Student: The target is a bacterial oxidoreductase of the SDR family. Where does this 67-residue minibinder sit on it?

Target sequence: MVFDNALRSNVYATFFCCRRFAQIRTSAGGGGKMINVTSVHEDIPNVGGADYDCSKGALRMLTRTLALELAPQRTNVNSLAPGMVLTPFNQAAIDDPKLLEEQVQSIPWKRAAQPSEIARLAAFLASSDADYVTGATYVMDGGLQRSLGQGA

Starting binder: SSEYEELKKIEAESRKLLSSDSELAEVAKEIAKEAKEVNKKERQPIFFKVQDESGKTLFFEFPDDED

The two are predicted to dock like this:
Amino acid sequence: MVFDNALRSNVYATFFCCRRFAQIRTSAGGGGKMINVTSVHEDIPNVGGADYDCSKGALRMLTRTLALELAPQRTNVNSLAPGMVLTPFNQAAIDDPKLLEEQVQSIPWKRAAQPSEIARLAAFLASSDADYVTGATYVMDGGLQRSLGQGA
Amino acid sequence: SSEYEELKKIEAESRKLLSSDSELAEVAKEIAKEAKEVNKKERQPIFFKVQDESGKTLFFEFPDDED
């Protein structure tokens, strides 16, 4: 059923994979960076179903909880939530400025992100420059979430 | 245990998704490219999990030692 599948895919998989990495780091004496990147899609994010909204909340809480549990061993846990991202798979929008303009109207910055922009923030969170950053969720969406009244 | 079996399923699904033509795979490849440079410079162990709204999940990691 749709709600149960979302919990399995969005929360349990994240928890299991994070726990595995955390155990490896504990055995190796600590350190390491975990970054959970969510909400990757090529279109404007719309209101998801209850299952998606619940899984987003659970993932935010999981990020905070794991970060606190792993802080003594200096393992960082953060999440990155991109908005609309242009990929080769939305080529019609890339090749048609009018279609792209229509798709980005809800975004205050009036553009989608490139994959490389997402990747650069992800790489920052993975680097020693982010050692003091843990338990955070970074929304990277050109203002979209705030324009839709989410997160207020 | 059952967690081990779930992790094996997740690993298999992740490899299948990474080789696919999807927006999830393209974002994950860009992240891996940038994170590889960080790992080379700092030898920082890094774990990434990348997900879309449908729940499709990719994960990959960089250890603190050479391959």

Tutor: It lies along an exposed target strand flanked by helices. Binder residues Pro45, Phe47, Lys49 and Gln51 form backbone hydrogen bonds with the target between Lys33 and Val40, while the two binder helices cover the surfaces on either side. All structures and binding effects here are computed predictions, not measurements.

Student: What happens with Glu23Pro and Glu34Lys?

Tutor: Predicted binding is improved, and this design becomes the current lead. Both mutations lie in the second helix. Glu23 sits near the target's Glu42, and proline keeps a contact with target Thr87 while removing that likely repulsion. Lys34 still touches target Ala119 and also reaches Arg120. Either mutation could be responsible.

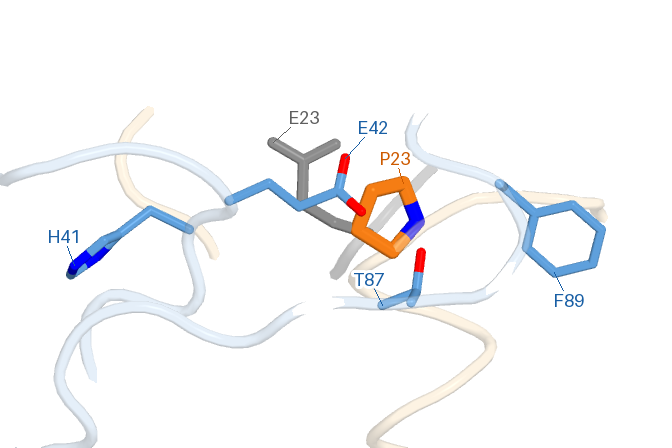
Glu23Pro near target His41, Glu42, Thr87 and Phe89, with the old side chain gray, the new one orange and target residues blue. In every panel, a dashed line is a polar contact in that particular model; the text counts only contacts that most of the models share.

Student: And adding Ser19Pro and Gln44Val?

Tutor: That design underperforms the current lead by a wide margin in silico. Position 19 has no lasting target contact, but proline may disturb the first helix. In the loop before the pairing strand, Val44 keeps the contact with target Lys33 and adds Gly32, although its branched side chain might strain the turn.

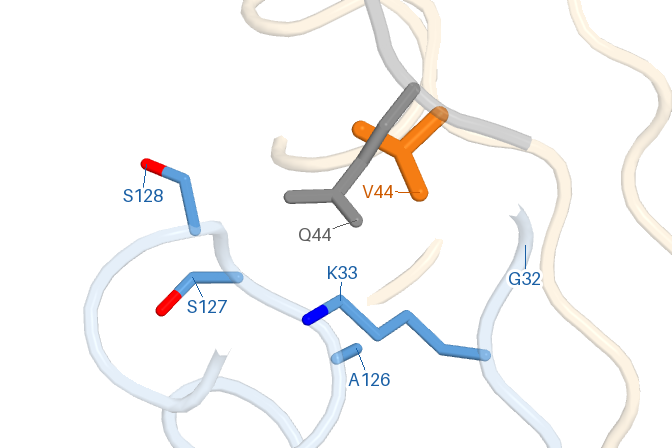
Gln44Val beside target Gly32, Lys33 and Ser127.

Student: How about Ile10Ser with Pro45Glu?

Tutor: Predicted binding is greatly reduced. Ile10, in the first helix, covers target Ala13 and Cys17, and the small, polar serine leaves both. Glu45 retains the backbone bond to target Lys33 but loses Gly32. Less hydrophobic cover and a looser loop could both contribute.

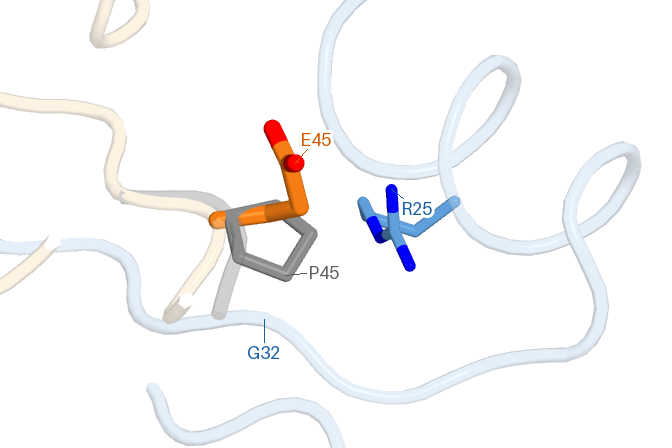
Pro45Glu next to target Arg25 and Gly32.

Student: What do Leu7Met, Asp21Thr and Phe47Tyr do?

Tutor: Together they improve predicted binding, so all three join Pro23 and Lys34 in the current lead. Met7 keeps leucine's contacts with target Phe16, Cys17 and Arg20, and loop residue Thr21 stays against target Phe89. On the pairing strand, Tyr47 gives up target Cys17 but gains Ile24 and a hydrogen bond to Arg25. A ring with a polar tip plausibly suits this hydrophobic patch edged by arginine, though its effect is not isolated.

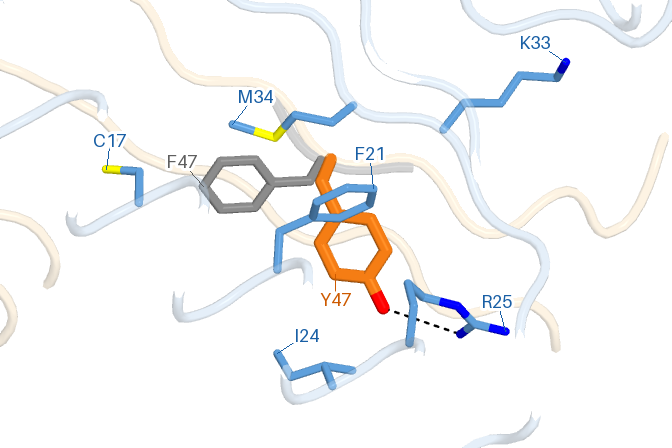
Phe47Tyr among target Phe21, Ile24, Arg25 and Met34.

Student: What about Tyr4Arg and Glu6Leu?

Tutor: Predicted binding is essentially unchanged, so neither is kept. In the first helix, position 4 has no stable target partner either way. Leu6 touches target Ala13 as well as Phe16, while binder Tyr47 loses its hydrogen bond to target Arg25.

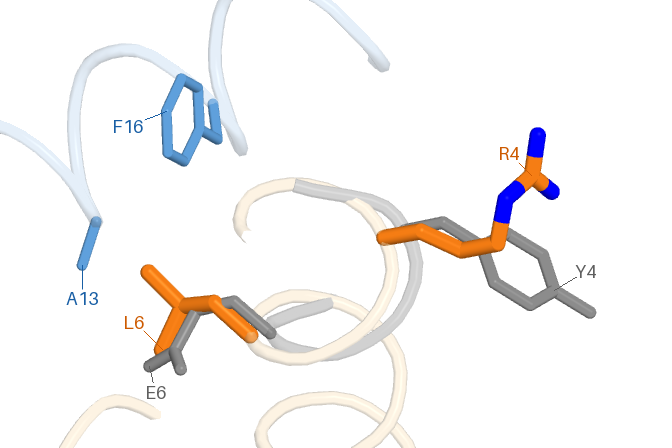
Glu6Leu and Tyr4Arg with target Ala13 and Phe16.

Student: And Glu6Leu paired with Glu42Asp?

Tutor: This design underperforms in silico. Leu6 now meets target Tyr12 and Phe16. At the end of the binder's second helix, Asp42 still hydrogen-bonds to target Ser128 but no longer reaches Ser127. Since Leu6 is tolerated in the previous design, the shorter acid is the likelier cause.

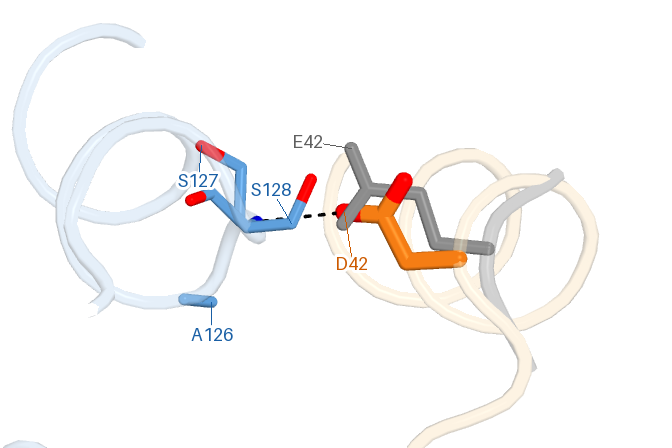
Glu42Asp near target Ala126, Ser127 and Ser128.

Student: How do Gln44Val and Pro45Thr fare?

Tutor: They sharply reduce predicted binding. Val44 still touches target Lys33, and Thr45 exchanges the contact with target Gly32 for a hydrogen bond to Arg25. Those small shifts hardly explain the drop. Proline restricts the backbone, so replacing it may loosen the entry to the strand.

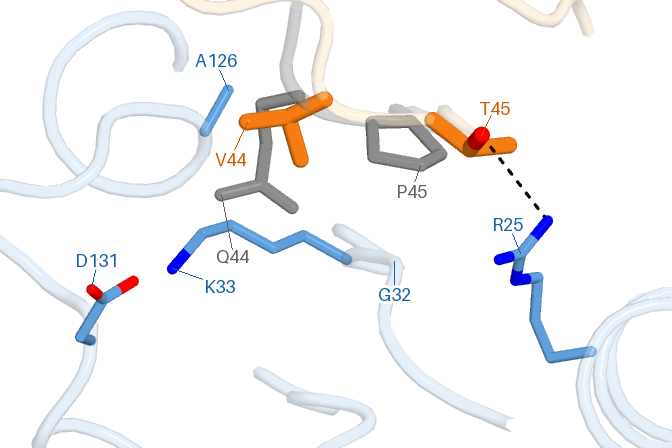
Pro45Thr and Gln44Val beside target Arg25, Gly32 and Lys33.

Student: Suppose Pro45Thr comes with Glu3Asn and Arg43Gly?

Tutor: The design falls far behind the current lead in silico. Glu3, in the first helix, forms a salt bridge with target Arg19 and leans on Phe16, and neutral Asn3 does neither. Position 43 has no steady partner, but glycine may add flexibility to the loop. Thr45 trades target Gly32 for Phe21, and binder Tyr47 loses its side-chain hydrogen bond.

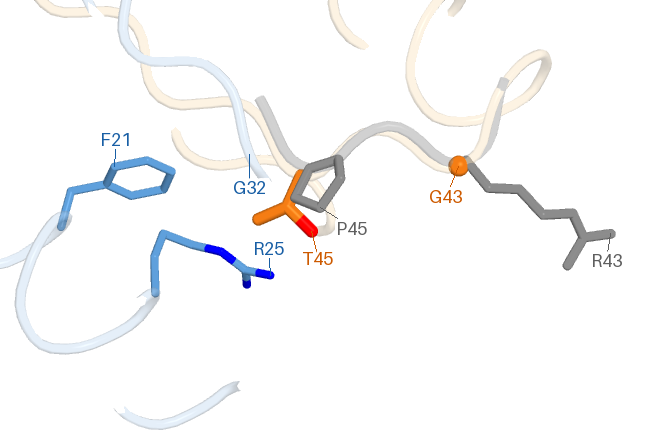
Pro45Thr and Arg43Gly with target Phe21, Arg25 and Gly32.

Student: What of Pro45Thr with Lys49Gly?

Tutor: There is a large reduction in predicted binding. From the pairing strand, Lys49 hydrogen-bonds to target Thr14 and lies against Cys17 and Asn36. Glycine preserves only the backbone bonds, probably leaving a gap, and Thr45 again loses target Gly32.

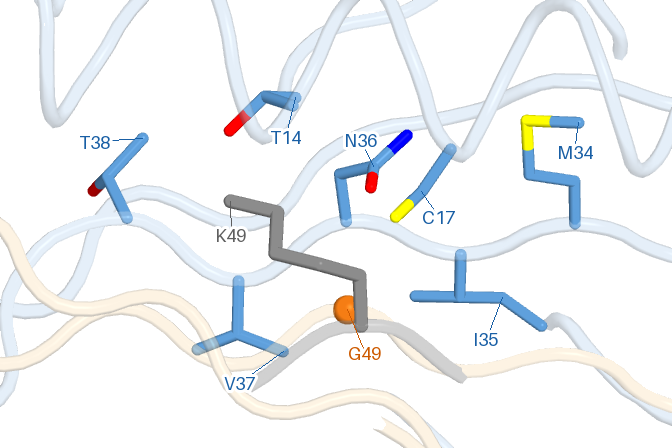
Lys49Gly facing target Thr14, Cys17 and Asn36.

Student: And Glu3Asn, Pro45Thr and Lys56Val?

Tutor: Predicted binding is strongly reduced. Position 56, on the second strand, makes no lasting target contact before or after. Asn3 loses the salt bridge, and although Thr45 hydrogen-bonds to target Arg25, binder Tyr47 stops doing so.

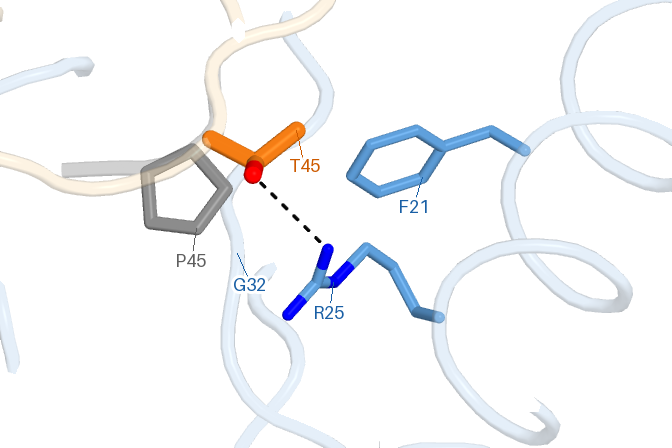
Pro45Thr near target Phe21, Arg25 and Gly32.

Student: What if Gln44Val and Lys49Gly are combined?

Tutor: The pair underperforms badly in silico. Val44 stays against target Lys33, while Gly49 forfeits the side-chain contacts with target Thr14, Cys17 and Asn36. Binder Pro45 and the backbone bonds at position 49 remain, which suggests they are not enough by themselves.

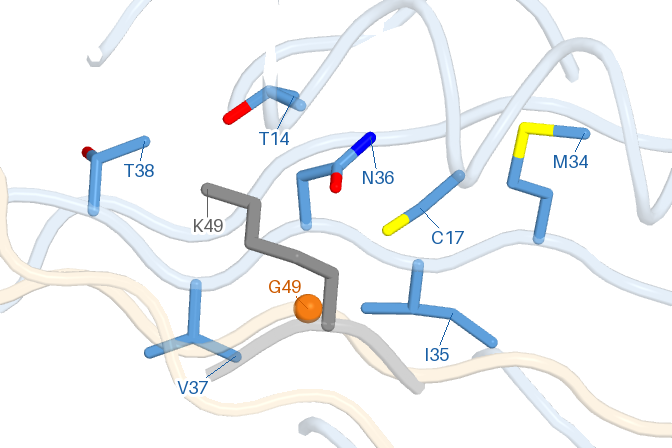
Lys49Gly with target Thr14, Cys17 and the stretch from Met34 to Thr38.

Student: How does a design with Pro23Leu, Asp52Glu and Ser54Met compare?

Tutor: Predicted binding is much reduced, and the binder cannot be placed reliably, so its new contacts are unknown. In the current lead, Pro23 touches target Glu42, while Asp52 and Ser54, around the end of the pairing strand, only graze target Asn10 and nearby surface. These contacts do not explain the loss.

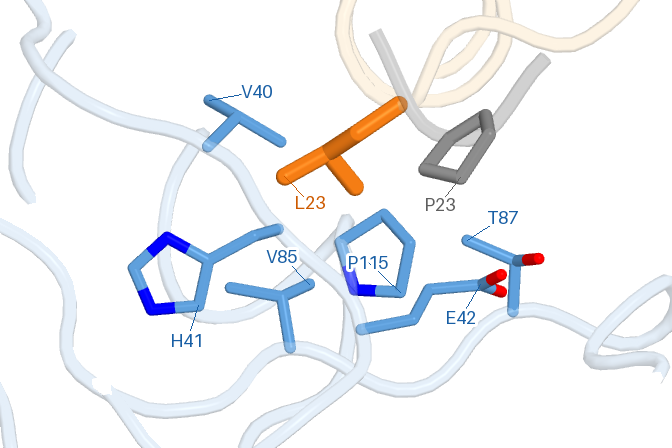
Pro23Leu, laid onto the earlier design's pose, near target Val40, Glu42 and Thr87.

Student: What comes of Pro23Arg, Ile31Leu and Tyr47Trp?

Tutor: They greatly reduce predicted binding. Arg23 gains a salt bridge to target Glu42, but Leu31, in the same helix, loses target Ala122. Trp47 keeps its backbone bonds and target Phe21 while losing Ile24, Arg25 and Met34. The larger ring may fit that patch poorly.

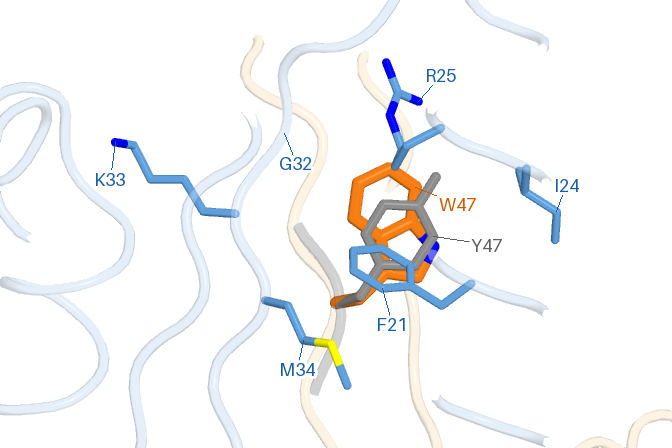
Tyr47Trp among target Phe21, Ile24, Arg25 and Met34.

Student: And Gln44Val, Val50Phe and Phe59Gln?

Tutor: In silico, this design heavily underperforms the current lead. Val44 adds target Gly32, and Phe50, despite its bulk, reaches only target Val37, as valine does. On the second strand, Phe59 covers target Cys17, Arg20 and Met34, whereas glutamine retains just Cys17. Losing that aromatic cover may be part of the cost.

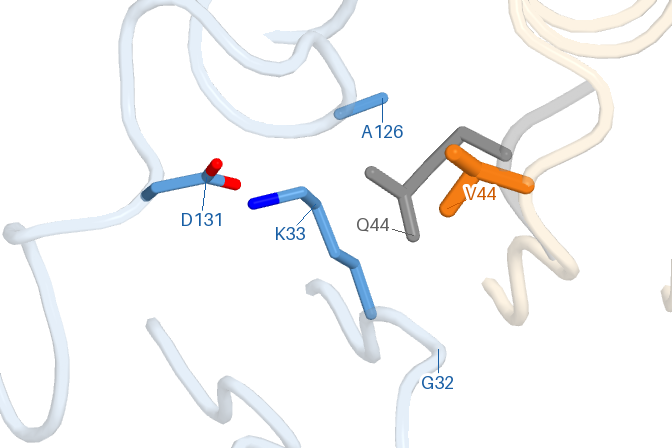
Gln44Val next to target Gly32, Lys33, Ala126 and Asp131.

Student: What about just Glu3Asn and Pro45Thr?

Tutor: Predicted binding is again sharply reduced. Asn3 lets go of target Phe16 and Arg19, and Thr45 of target Gly32. This pair therefore produces a large drop without Arg43Gly or Lys56Val.

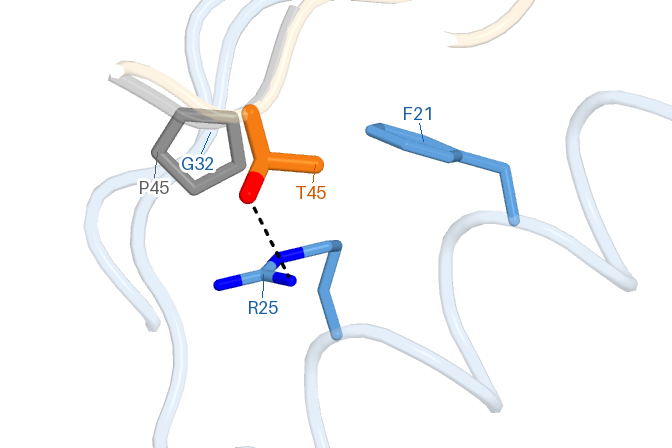
Pro45Thr alongside target Phe21, Arg25 and Gly32.

Student: And Glu3Asn with Ser54Asp instead?

Tutor: Predicted binding is reduced, though less severely. Asn3 keeps target Phe16 but loses the salt bridge to Arg19. Loop position 54 remains peripheral, brushing target Ala6 in place of Asn10. The comparison suggests that the salt bridge helps and that Pro45Thr carries its own cost.

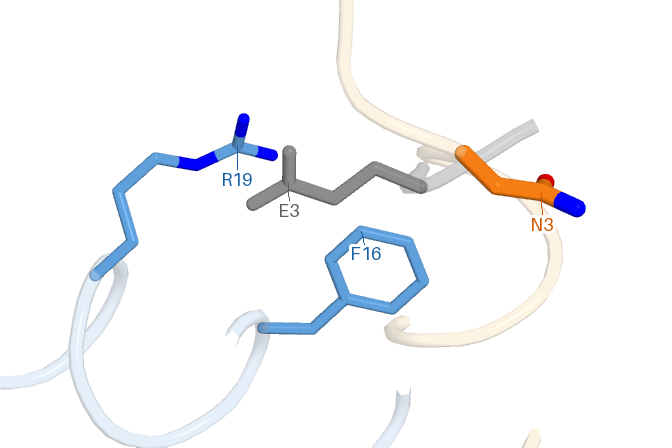
Glu3Asn beside target Phe16 and Arg19.

Student: What follows from Met7Asp, Glu42Thr and Lys49Gln?

Tutor: A steep reduction in predicted binding. Asp7 abandons target Phe16 and Cys17 and scarcely reaches Arg20, as might be expected of a short, charged group at a hydrophobic patch. Thr42 loses the hydrogen bonds to target Ser128. Gln49 stays well surrounded, with its side-chain hydrogen bond moving from target Thr14 to Asn36. The three effects cannot be separated.

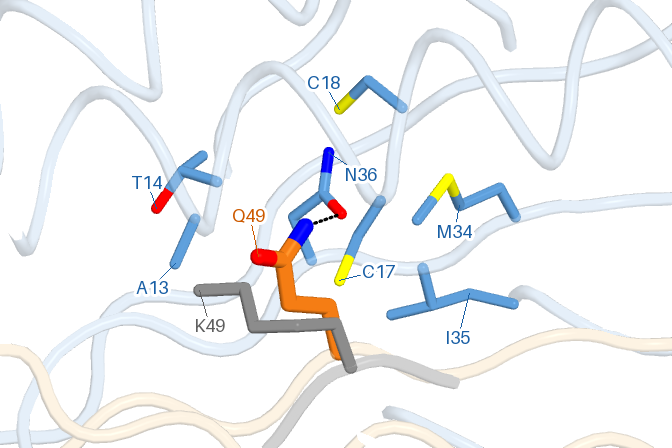
Lys49Gln among target Thr14, Cys17, Met34 and Asn36.

Student: How about Glu6Asn and Phe48Tyr?

Tutor: This design underperforms by a large margin in silico. Asn6 loses target Phe16. On the pairing strand, Tyr48 keeps target Ile35 and Ala122 and adds a hydrogen bond to the latter's backbone, which may not repay the cost of burying a hydroxyl. The binder's first helix also loses contacts with target Arg19 and Arg20, so the cause is uncertain.

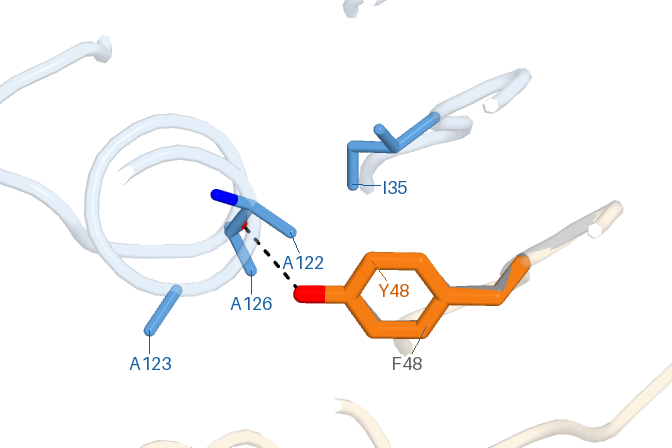
Phe48Tyr near target Ile35, Ala122, Ala123 and Ala126.

Student: Which design is best overall?

Tutor: The one carrying Leu7Met, Asp21Thr, Glu23Pro, Glu34Lys and Phe47Tyr. Its predicted binding is greatly improved over the start, and its interface is modelled with confidence.

Final binder: SSEYEEMKKIEAESRKLLSSTSPLAEVAKEIAKKAKEVNKKERQPIYFKVQDESGKTLFFEFPDDED

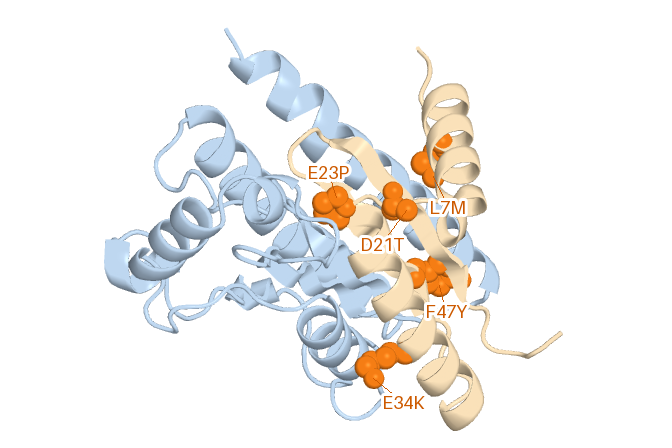
The final complex, with the target pale blue, the binder pale orange and side chains that differ from the start as orange spheres.

Student: So what does this target want from a binder?

Tutor: The predictions favor a paired strand with well-fitted side chains, although the mutations come in groups and individual roles are inferred. That means tyrosine at binder position 47 between target Phe21 and Arg25, hydrophobic Phe48 and Val50, and a long Lys49 reaching target Thr14. Binder Gln44 and Pro45 lead into that strand, and every design replacing either has far weaker predicted binding.

On one flank, they favor hydrophobic binder residues at 7, 10 and 59 around target Cys17, with an acid at binder position 3 for target Arg19. On the other, they favor uncharged Pro23 beside target Glu42, Ile31 against target Ala122, and a binder Glu42 long enough to meet target Ser127 and Ser128.

They disfavor designs with small polar residues at binder positions 7 or 10, glycine at 49, or bulkier strand residues such as Trp47, Tyr48 and Phe50, even where a new hydrogen bond or salt bridge appears.